Shaping a nanobody against a Required for excision 1-B domain-containing protein

A histidine, flanked along its helix by an arginine and a lysine, marks the site this nanobody addresses. The target is the Required for excision 1-B domain-containing protein of Leptobrachium leishanense, possibly just one domain of it. Every structure and binding change here is computed, and none is confirmed by measurement.

Target: MPCDVHVDNDFRQLIQRFYELQTERVEAYRLFDEGHHAYLKSGPHYDFIQYRQLVHEITKAFNGINKELIQMKDRLREVYDRSDLSEHLEKMQEMEKEKLELTARLQIAKQNSQDHPNQEDYKEEVQILKHK

Starting nanobody: QVQLQESGGGLVQPGGSLRLSCSASGSISIIDAMGWYRQALGKQRELVANIFIFGIKNYIDSVKGRFTISRDNAKNMVYLQMNSLKPEDTAVYFCNAFAELADGDGDAYDYWGQGTQVTVSS

In silico complex, binder last:
Amino acid sequence: MPCDVHVDNDFRQLIQRFYELQTERVEAYRLFDEGHHAYLKSGPHYDFIQYRQLVHEITKAFNGINKELIQMKDRLREVYDRSDLSEHLEKMQEMEKEKLELTARLQIAKQNSQDHPNQEDYKEEVQILKHK
Amino acid sequence: QVQLQESGGGLVQPGGSLRLSCSASGSISIIDAMGWYRQALGKQRELVANIFIFGIKNYIDSVKGRFTISRDNAKNMVYLQMNSLKPEDTAVYFCNAFAELADGDGDAYDYWGQGTQVTVSS
């Protein structure tokens, strides 16, 4: 229970920053998907120069978001005595790691399917990954 | 700051195989992409293959189906398996990394190895 208006205000700012970070994450995934779509359209002579700059910006954004979330988890546990919220953030980070891995696997599967249009295995993998 | 060390080059007969390896070391924050370029005598350096941190690969047409790029992100290694080699594959092969330094300005830059000679002749 807070006894100080500054402590209560600091907690509210932390929660607001959490939601801002989630908005940034959603926008990063949208940009990543749009950029990958443009990259696939440049095939079979893929424009990797533009795509690698996108990859850098996206990787940097996710690393920055993850770093801030780790700091928030520590503050929730250690400063605000809210281990329940810290555990919730930890579970969300695990889910986001899985989502990023699945996104990357889907991108690889889509390129393989486009590069090998006669191989049904690649088309099946795309459909499986889309439903996960 | 970033050092790229190639290995695996050499002399091989047409139809033969070679496997190139490259390690990246130094104060590195992110390696967004690694790859291989080659430069034949009297020609400009050209991309051969590239692999992104997320696993997406890119090859020039003349090596598709013959060369395979792979990457070990944990070890900062990139590999190029070269099969069914032809005389026109003869070149110096350079390892490349598109990377951000840990103490850098937040941007990614290209870093290059010294190169390893691949010679395909009968």
């Amino acid at each position: 229970m807070p006894c100080d208006v500054h402590v209560d205000n600091d907690f509210r700012q932390l929660i607001q920053r959490f939601y801002e970070l989630q908005t940034e994450r959603v926008e990063a995934y949208r940009l990543f998907d749009e950029g990958h779509h443009a990259y696939l359209k440049s095939g079979p002579h893929y424009d990797f120069i533009q795509y690698r700059q996108l990859v850098h910006e996206i990787t940097k954004a996710f690393n920055g978001i993850n770093k801030e979330l780790i700091q928030m988890k520590d503050r929730l546990r250690e400063v605000y005595d809210r281990s329940d919220l810290s555990e919730h953030l930890e579970k969300m980070q695990e889910m986001e790691k899985e989502k990023l891995e699945l996104t990357a696997r889907l991108q690889i599967a889509k390129q393989n399917s486009q590069d090998h249009p006669n191989q049904e295995d690649y088309k099946e993998e795309v459909q499986i990954l889309k439903h996960k | 700051q970033v050092q790229l060390q190639e290995s695996g080059g050499g002399l091989v007969q047409p139809g033969g195989s070679l496997r190139l390896s490259c390690s990246a070391s130094g104060s590195i924050s992110i390696i967004d992409a690694m790859g291989w370029y080659r430069q034949a005598l009297g020609k400009q350096r050209e991309l051969v293959a590239n692999i992104f941190i997320f696993g997406i690969k890119n090859y020039i047409d003349s090596v598709k189906g013959r060369f395979t790029i792979s990457r070990d992100n944990a070890k900062n290694m990139v590999y190029l398996q070269m099969n069914s080699l032809k005389p026109e594959d003869t070149a110096v092969y350079f390892c490349n990394a598109f990377a951000e330094l840990a103490d850098g300005d937040g941007d990614a830059y290209d870093y290059w190895g010294q190169g390893t000679q691949v010679t395909v002749s009968s």

Numbering runs sequentially along each chain, without an antibody scheme. Mutations are always in the binder, and each round modifies the current lead, the best design so far.

Does E100D, in CDR3, compromise recognition of the target?

Prediction: No, recognition improves. Aspartate rests against target H56 as glutamate did, keeping the charge on a shorter side chain. Binder D107 now lies near the similarly charged target E57, so the contacts do not explain the gain. E100D enters the current lead.

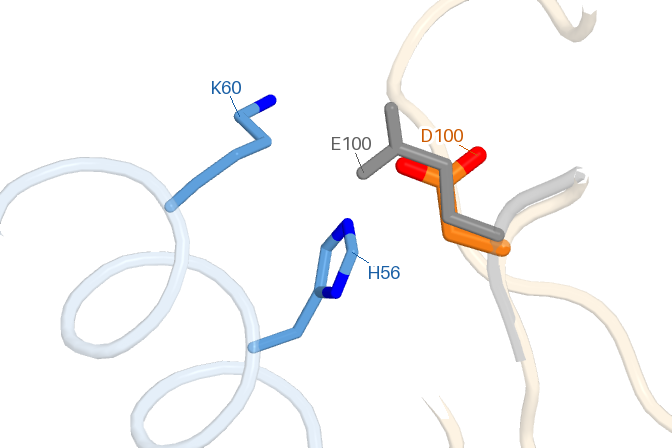
E100D beside target H56 and K60, with the old side chain gray, the new one orange and target residues blue. Each close-up shows one of several predicted models, with close polar atoms joined by dashes; the description keeps to bonds found in a majority of the models.

Does G106E, in CDR3, weaken or strengthen the binder's grip?

Prediction: It weakens it. Both residues hydrogen-bond through the backbone to target H56 and K60, and glutamate adds no salt bridge to the lysine. The loop may need glycine's flexibility, so G106 stays.

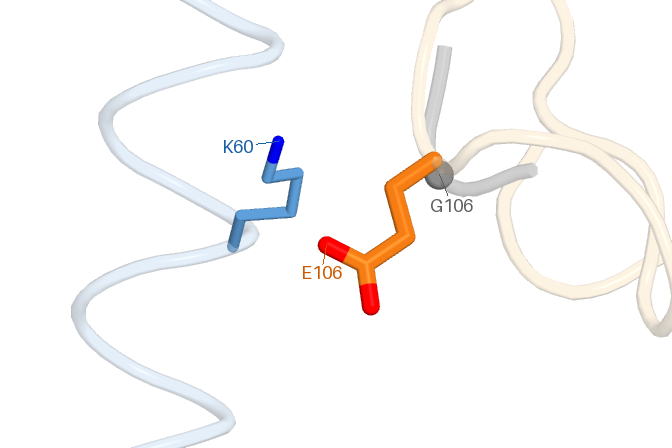
G106E near target K60.

Following F54Y, in CDR2, how does the binder compare with the current lead?

Prediction: It binds far better. The ring still packs against target F32, V55 and L100, loses touch with target A104, and gains a hydrogen bond to target T59. Tyrosine probably suits this greasy patch because its hydroxyl finds a polar partner at the edge. F54Y is carried forward.

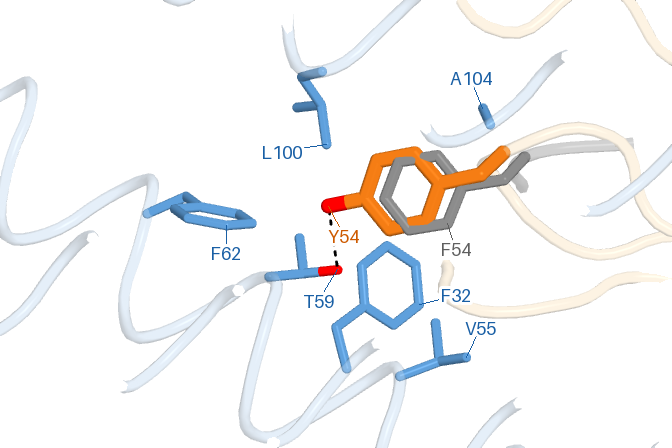
F54Y among target F32, V55, T59 and L100.

Which binds more strongly, the CDR3 variant D110F or the current lead?

Prediction: The current lead, by a wide margin. Aspartate forms a salt bridge with target R52, whereas phenylalanine only lies against it. Packing apparently cannot replace the charge pairing, and D110 is kept.

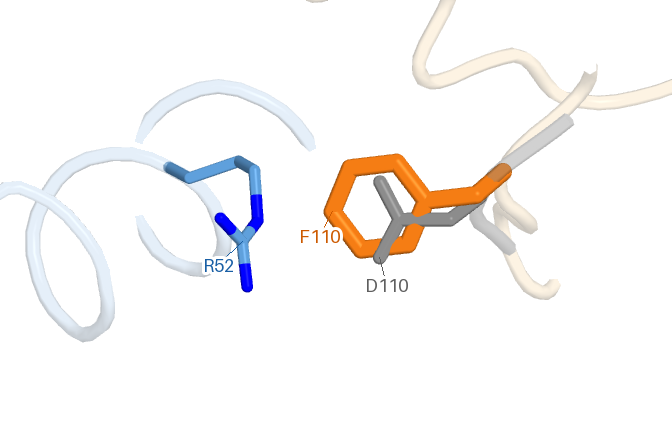
D110F next to target R52.

Is binding increased, decreased or unchanged by F52Y, in CDR2?

Prediction: Decreased. Phenylalanine nestles among target F48, Y51, R52 and V55. Tyrosine adds a hydrogen bond to the backbone of target F48 but leaves V55, and binder N50 also loses contact with F48. Accommodating the hydroxyl seems to cost more in packing than the bond repays, so F52 remains.

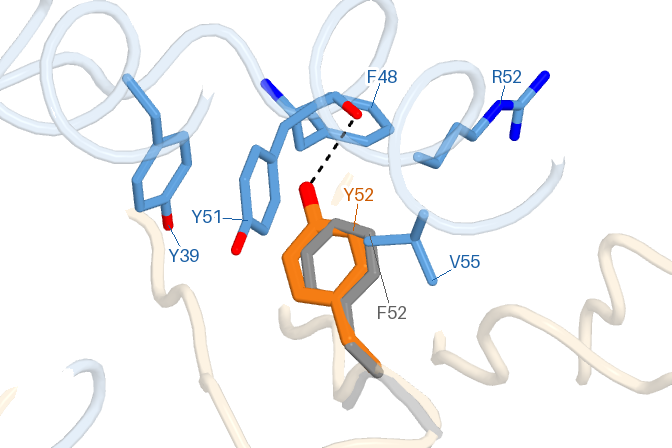
F52Y among target F48, Y51, R52 and V55.

Does binding get worse or better with N58H, in CDR2?

Prediction: Worse, most likely. Asparagine hydrogen-bonds to target Y39, while histidine gives up that bond and leans on Y46 in a target loop. The small amide appears better placed, and N58 stays.

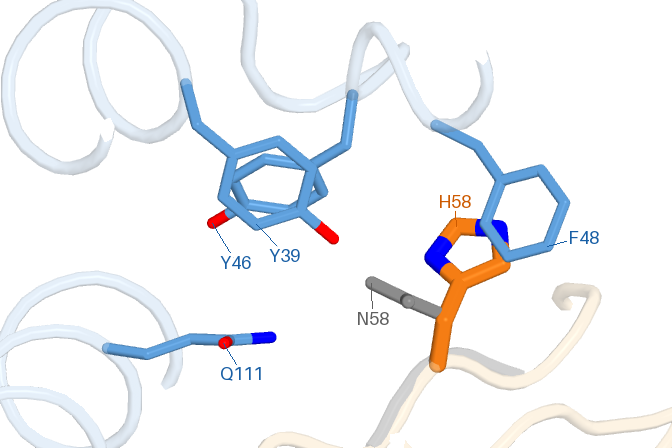
N58H near target Y39 and Y46.

Does F98Y, in CDR3, compromise recognition?

Prediction: No, recognition is essentially unaffected. Either ring lies against target R52, as aromatic faces often do with arginine, and the hydroxyl finds no new partner. The current lead keeps F98.

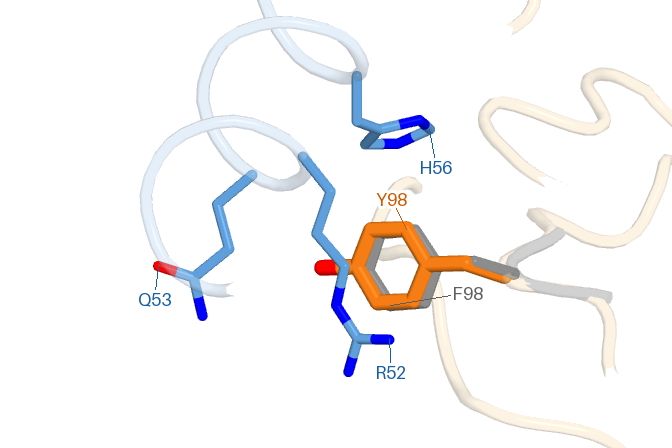
F98Y beside target R52, Q53 and H56.

Does N58L loosen or tighten the hold on the target?

Prediction: It loosens it greatly. Leucine reaches target Y46 and F48 but cannot hydrogen-bond to target Y39. As with histidine, new packing does not seem to make up for that bond, and the mutation is dropped.

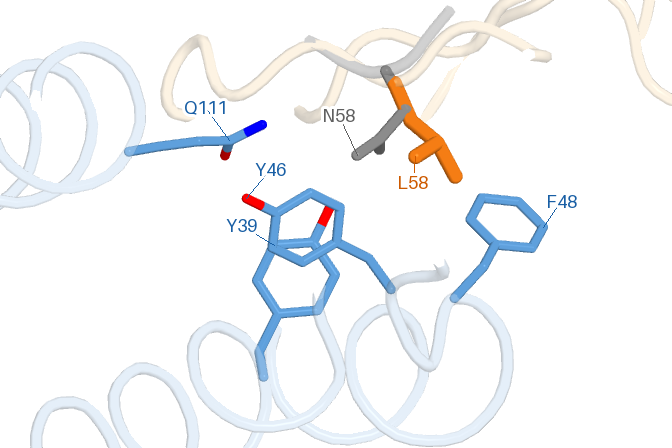
N58L near target Y39, Y46 and F48.

How does the binder compare with the current lead after F98L?

Prediction: It binds far worse. Leucine still touches target R52. Elsewhere, binder A108 gains a backbone hydrogen bond to target H56, binder I30 leaves target K60, and binder D107 no longer sits near target E57. Since tyrosine is tolerated, the arginine probably favors a flat aromatic face. F98 is retained.

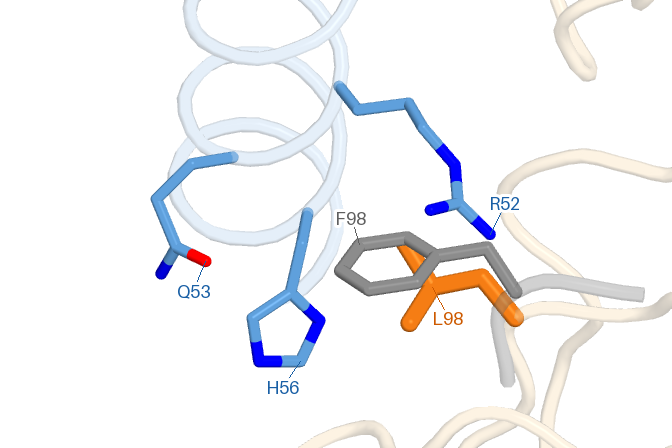
F98L beside target R52, Q53 and H56.

Which ranks higher for binding, Y54F/F98L or the current lead?

Prediction: The current lead, by far. The variant cannot be placed reliably on the target, so its contacts are unknown. It removes both the hydroxyl that bonds to target T59 and the ring against target R52. Each loss is unfavorable separately, and neither is adopted.

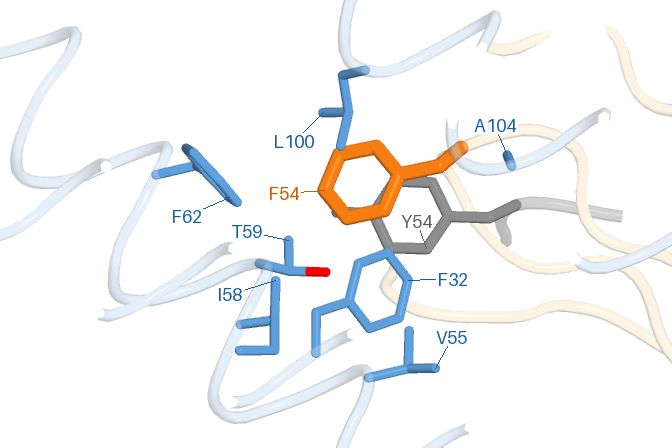
Y54F amid target F32, V55, T59 and L100.

Does F98K/A108V, both in CDR3, increase binding, decrease it or leave it unchanged?

Prediction: It decreases it sharply, and no dependable binding pose emerges. In the current lead, binder F98 meets target R52 and binder A108 meets target H56. Lysine might repel the arginine and valine might crowd the histidine, but their effects cannot be separated. Both are discarded.

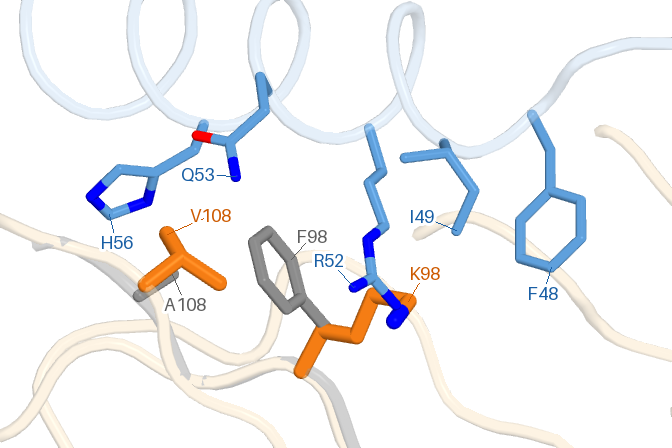
F98K/A108V laid onto the earlier design's pose, near target R52 and H56.

Is binding better or worse with Y54H?

Prediction: Much worse, most likely. Histidine keeps contact with target F32, packs against target Y51 and hydrogen-bonds to target Y51 and Q107. It gives up target V55, L100 and the bond to T59, suggesting that a smaller, more polar ring fills this patch poorly. Y54 stays.

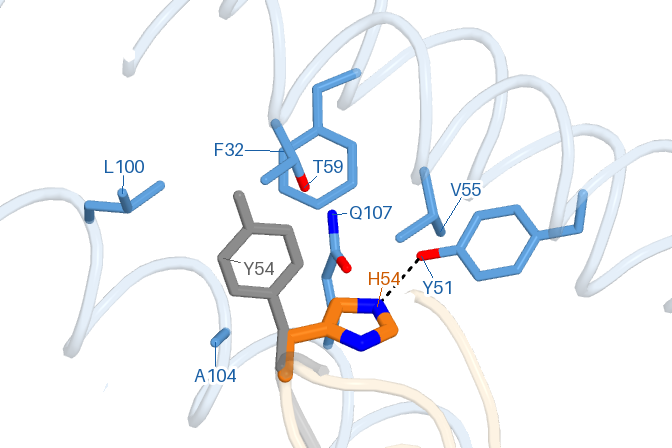
Y54H among target F32, Y51, V55, T59 and Q107.

Does D107H, in CDR3, impair recognition?

Prediction: No, recognition is about the same. The mutation removes a negative charge near target E57, and histidine only grazes target H56. That repulsion apparently matters little, and the current lead keeps D107.

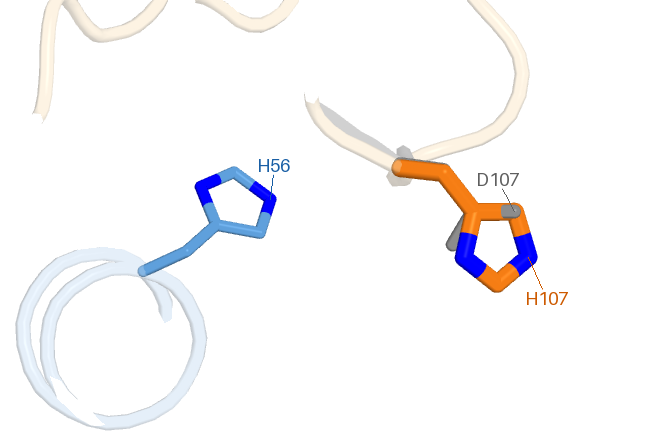
D107H near target H56.

Does I30L/A108R, spanning CDR1 and CDR3, weaken or strengthen the grip?

Prediction: It weakens it severely, leaving no trustworthy model of the complex. Beforehand, binder I30 rests on target T59 and K60, and binder A108 on target H56. Leucine changes the branching, while arginine brings bulk and positive charge to an already basic helix. Either could be responsible, and both are rejected.

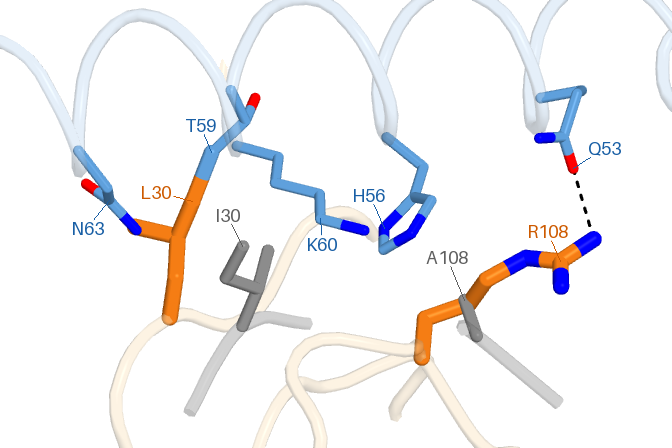
I30L/A108R near target H56, T59 and K60.

With A33V/I56T, in CDR1 and CDR2, how does the binder compare with the current lead?

Prediction: It binds better. Alanine makes no lasting contact at binder position 33, whereas valine brushes target R52. At binder position 56, threonine keeps isoleucine's contact with target Y39 but lets go of target Y51 and Q107. Binder N50 also leaves target F48. These contacts do not account for the gain, and neither mutation can be credited alone. Both join the current lead.

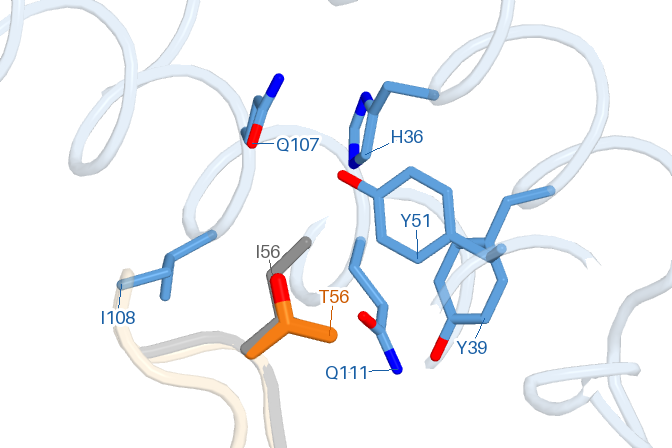
I56T near target Y39, Y51 and Q107.

Which binds more strongly, the CDR2 variant I53A or the current lead?

Prediction: The current lead. Isoleucine lightly touches target V55 and T59, while alanine has no stable contact, though binder Y54 picks up target A104. The larger side chain may help support the loop between binder F52 and Y54, and I53 is kept.

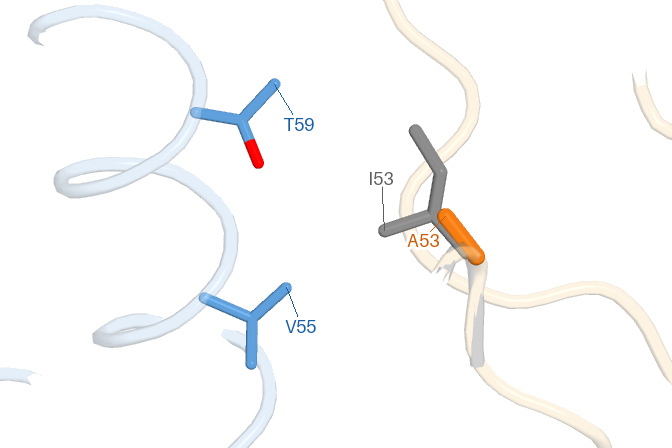
I53A beside target V55 and T59.

The best design overall carries A33V/F54Y/I56T/E100D. It is predicted to bind far better than the starting nanobody, through a confidently modelled interface.

Final nanobody: QVQLQESGGGLVQPGGSLRLSCSASGSISIIDVMGWYRQALGKQRELVANIFIYGTKNYIDSVKGRFTISRDNAKNMVYLQMNSLKPEDTAVYFCNAFADLADGDGDAYDYWGQGTQVTVSS

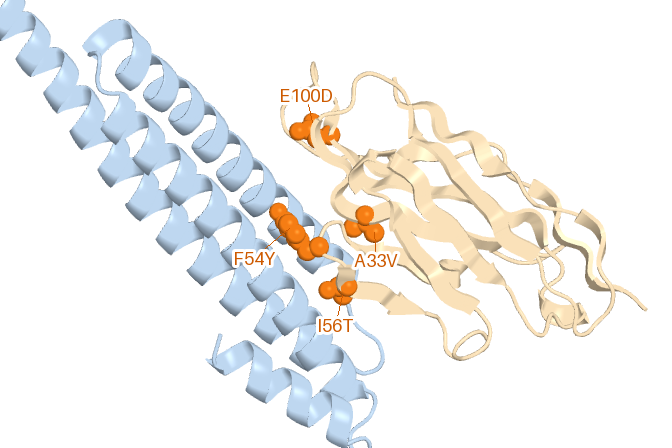
The final complex, with the target pale blue, the binder pale orange and side chains that differ from the start as orange spheres.

What does this target want from a binder?

The predictions favor two aromatic anchors in CDR2: phenylalanine at binder position 52, against target F48, Y51, R52 and V55, and tyrosine at 54, covering target F32, V55 and L100 while hydrogen-bonding to T59. They also favor isoleucine between the anchors and asparagine at binder 58 for its bond to target Y39. Target R52 is best served by aspartate at binder 110 together with phenylalanine or tyrosine at 98.

Around target H56 and K60, the models prefer the shorter acid at binder 100 and glycine at 106. The favored design also retains binder I30, D32 and A108 here, though none is tested alone, and binder V33 and T56 are supported only as a pair. Binder 107 accepts aspartate or histidine.

The predictions argue against trading the salt bridge or the bond to target Y39 for packing, or giving up the ring at binder 98. They also disfavor histidine at binder 54 and a hydroxyl at 52, where new hydrogen bonds come at the expense of existing packing.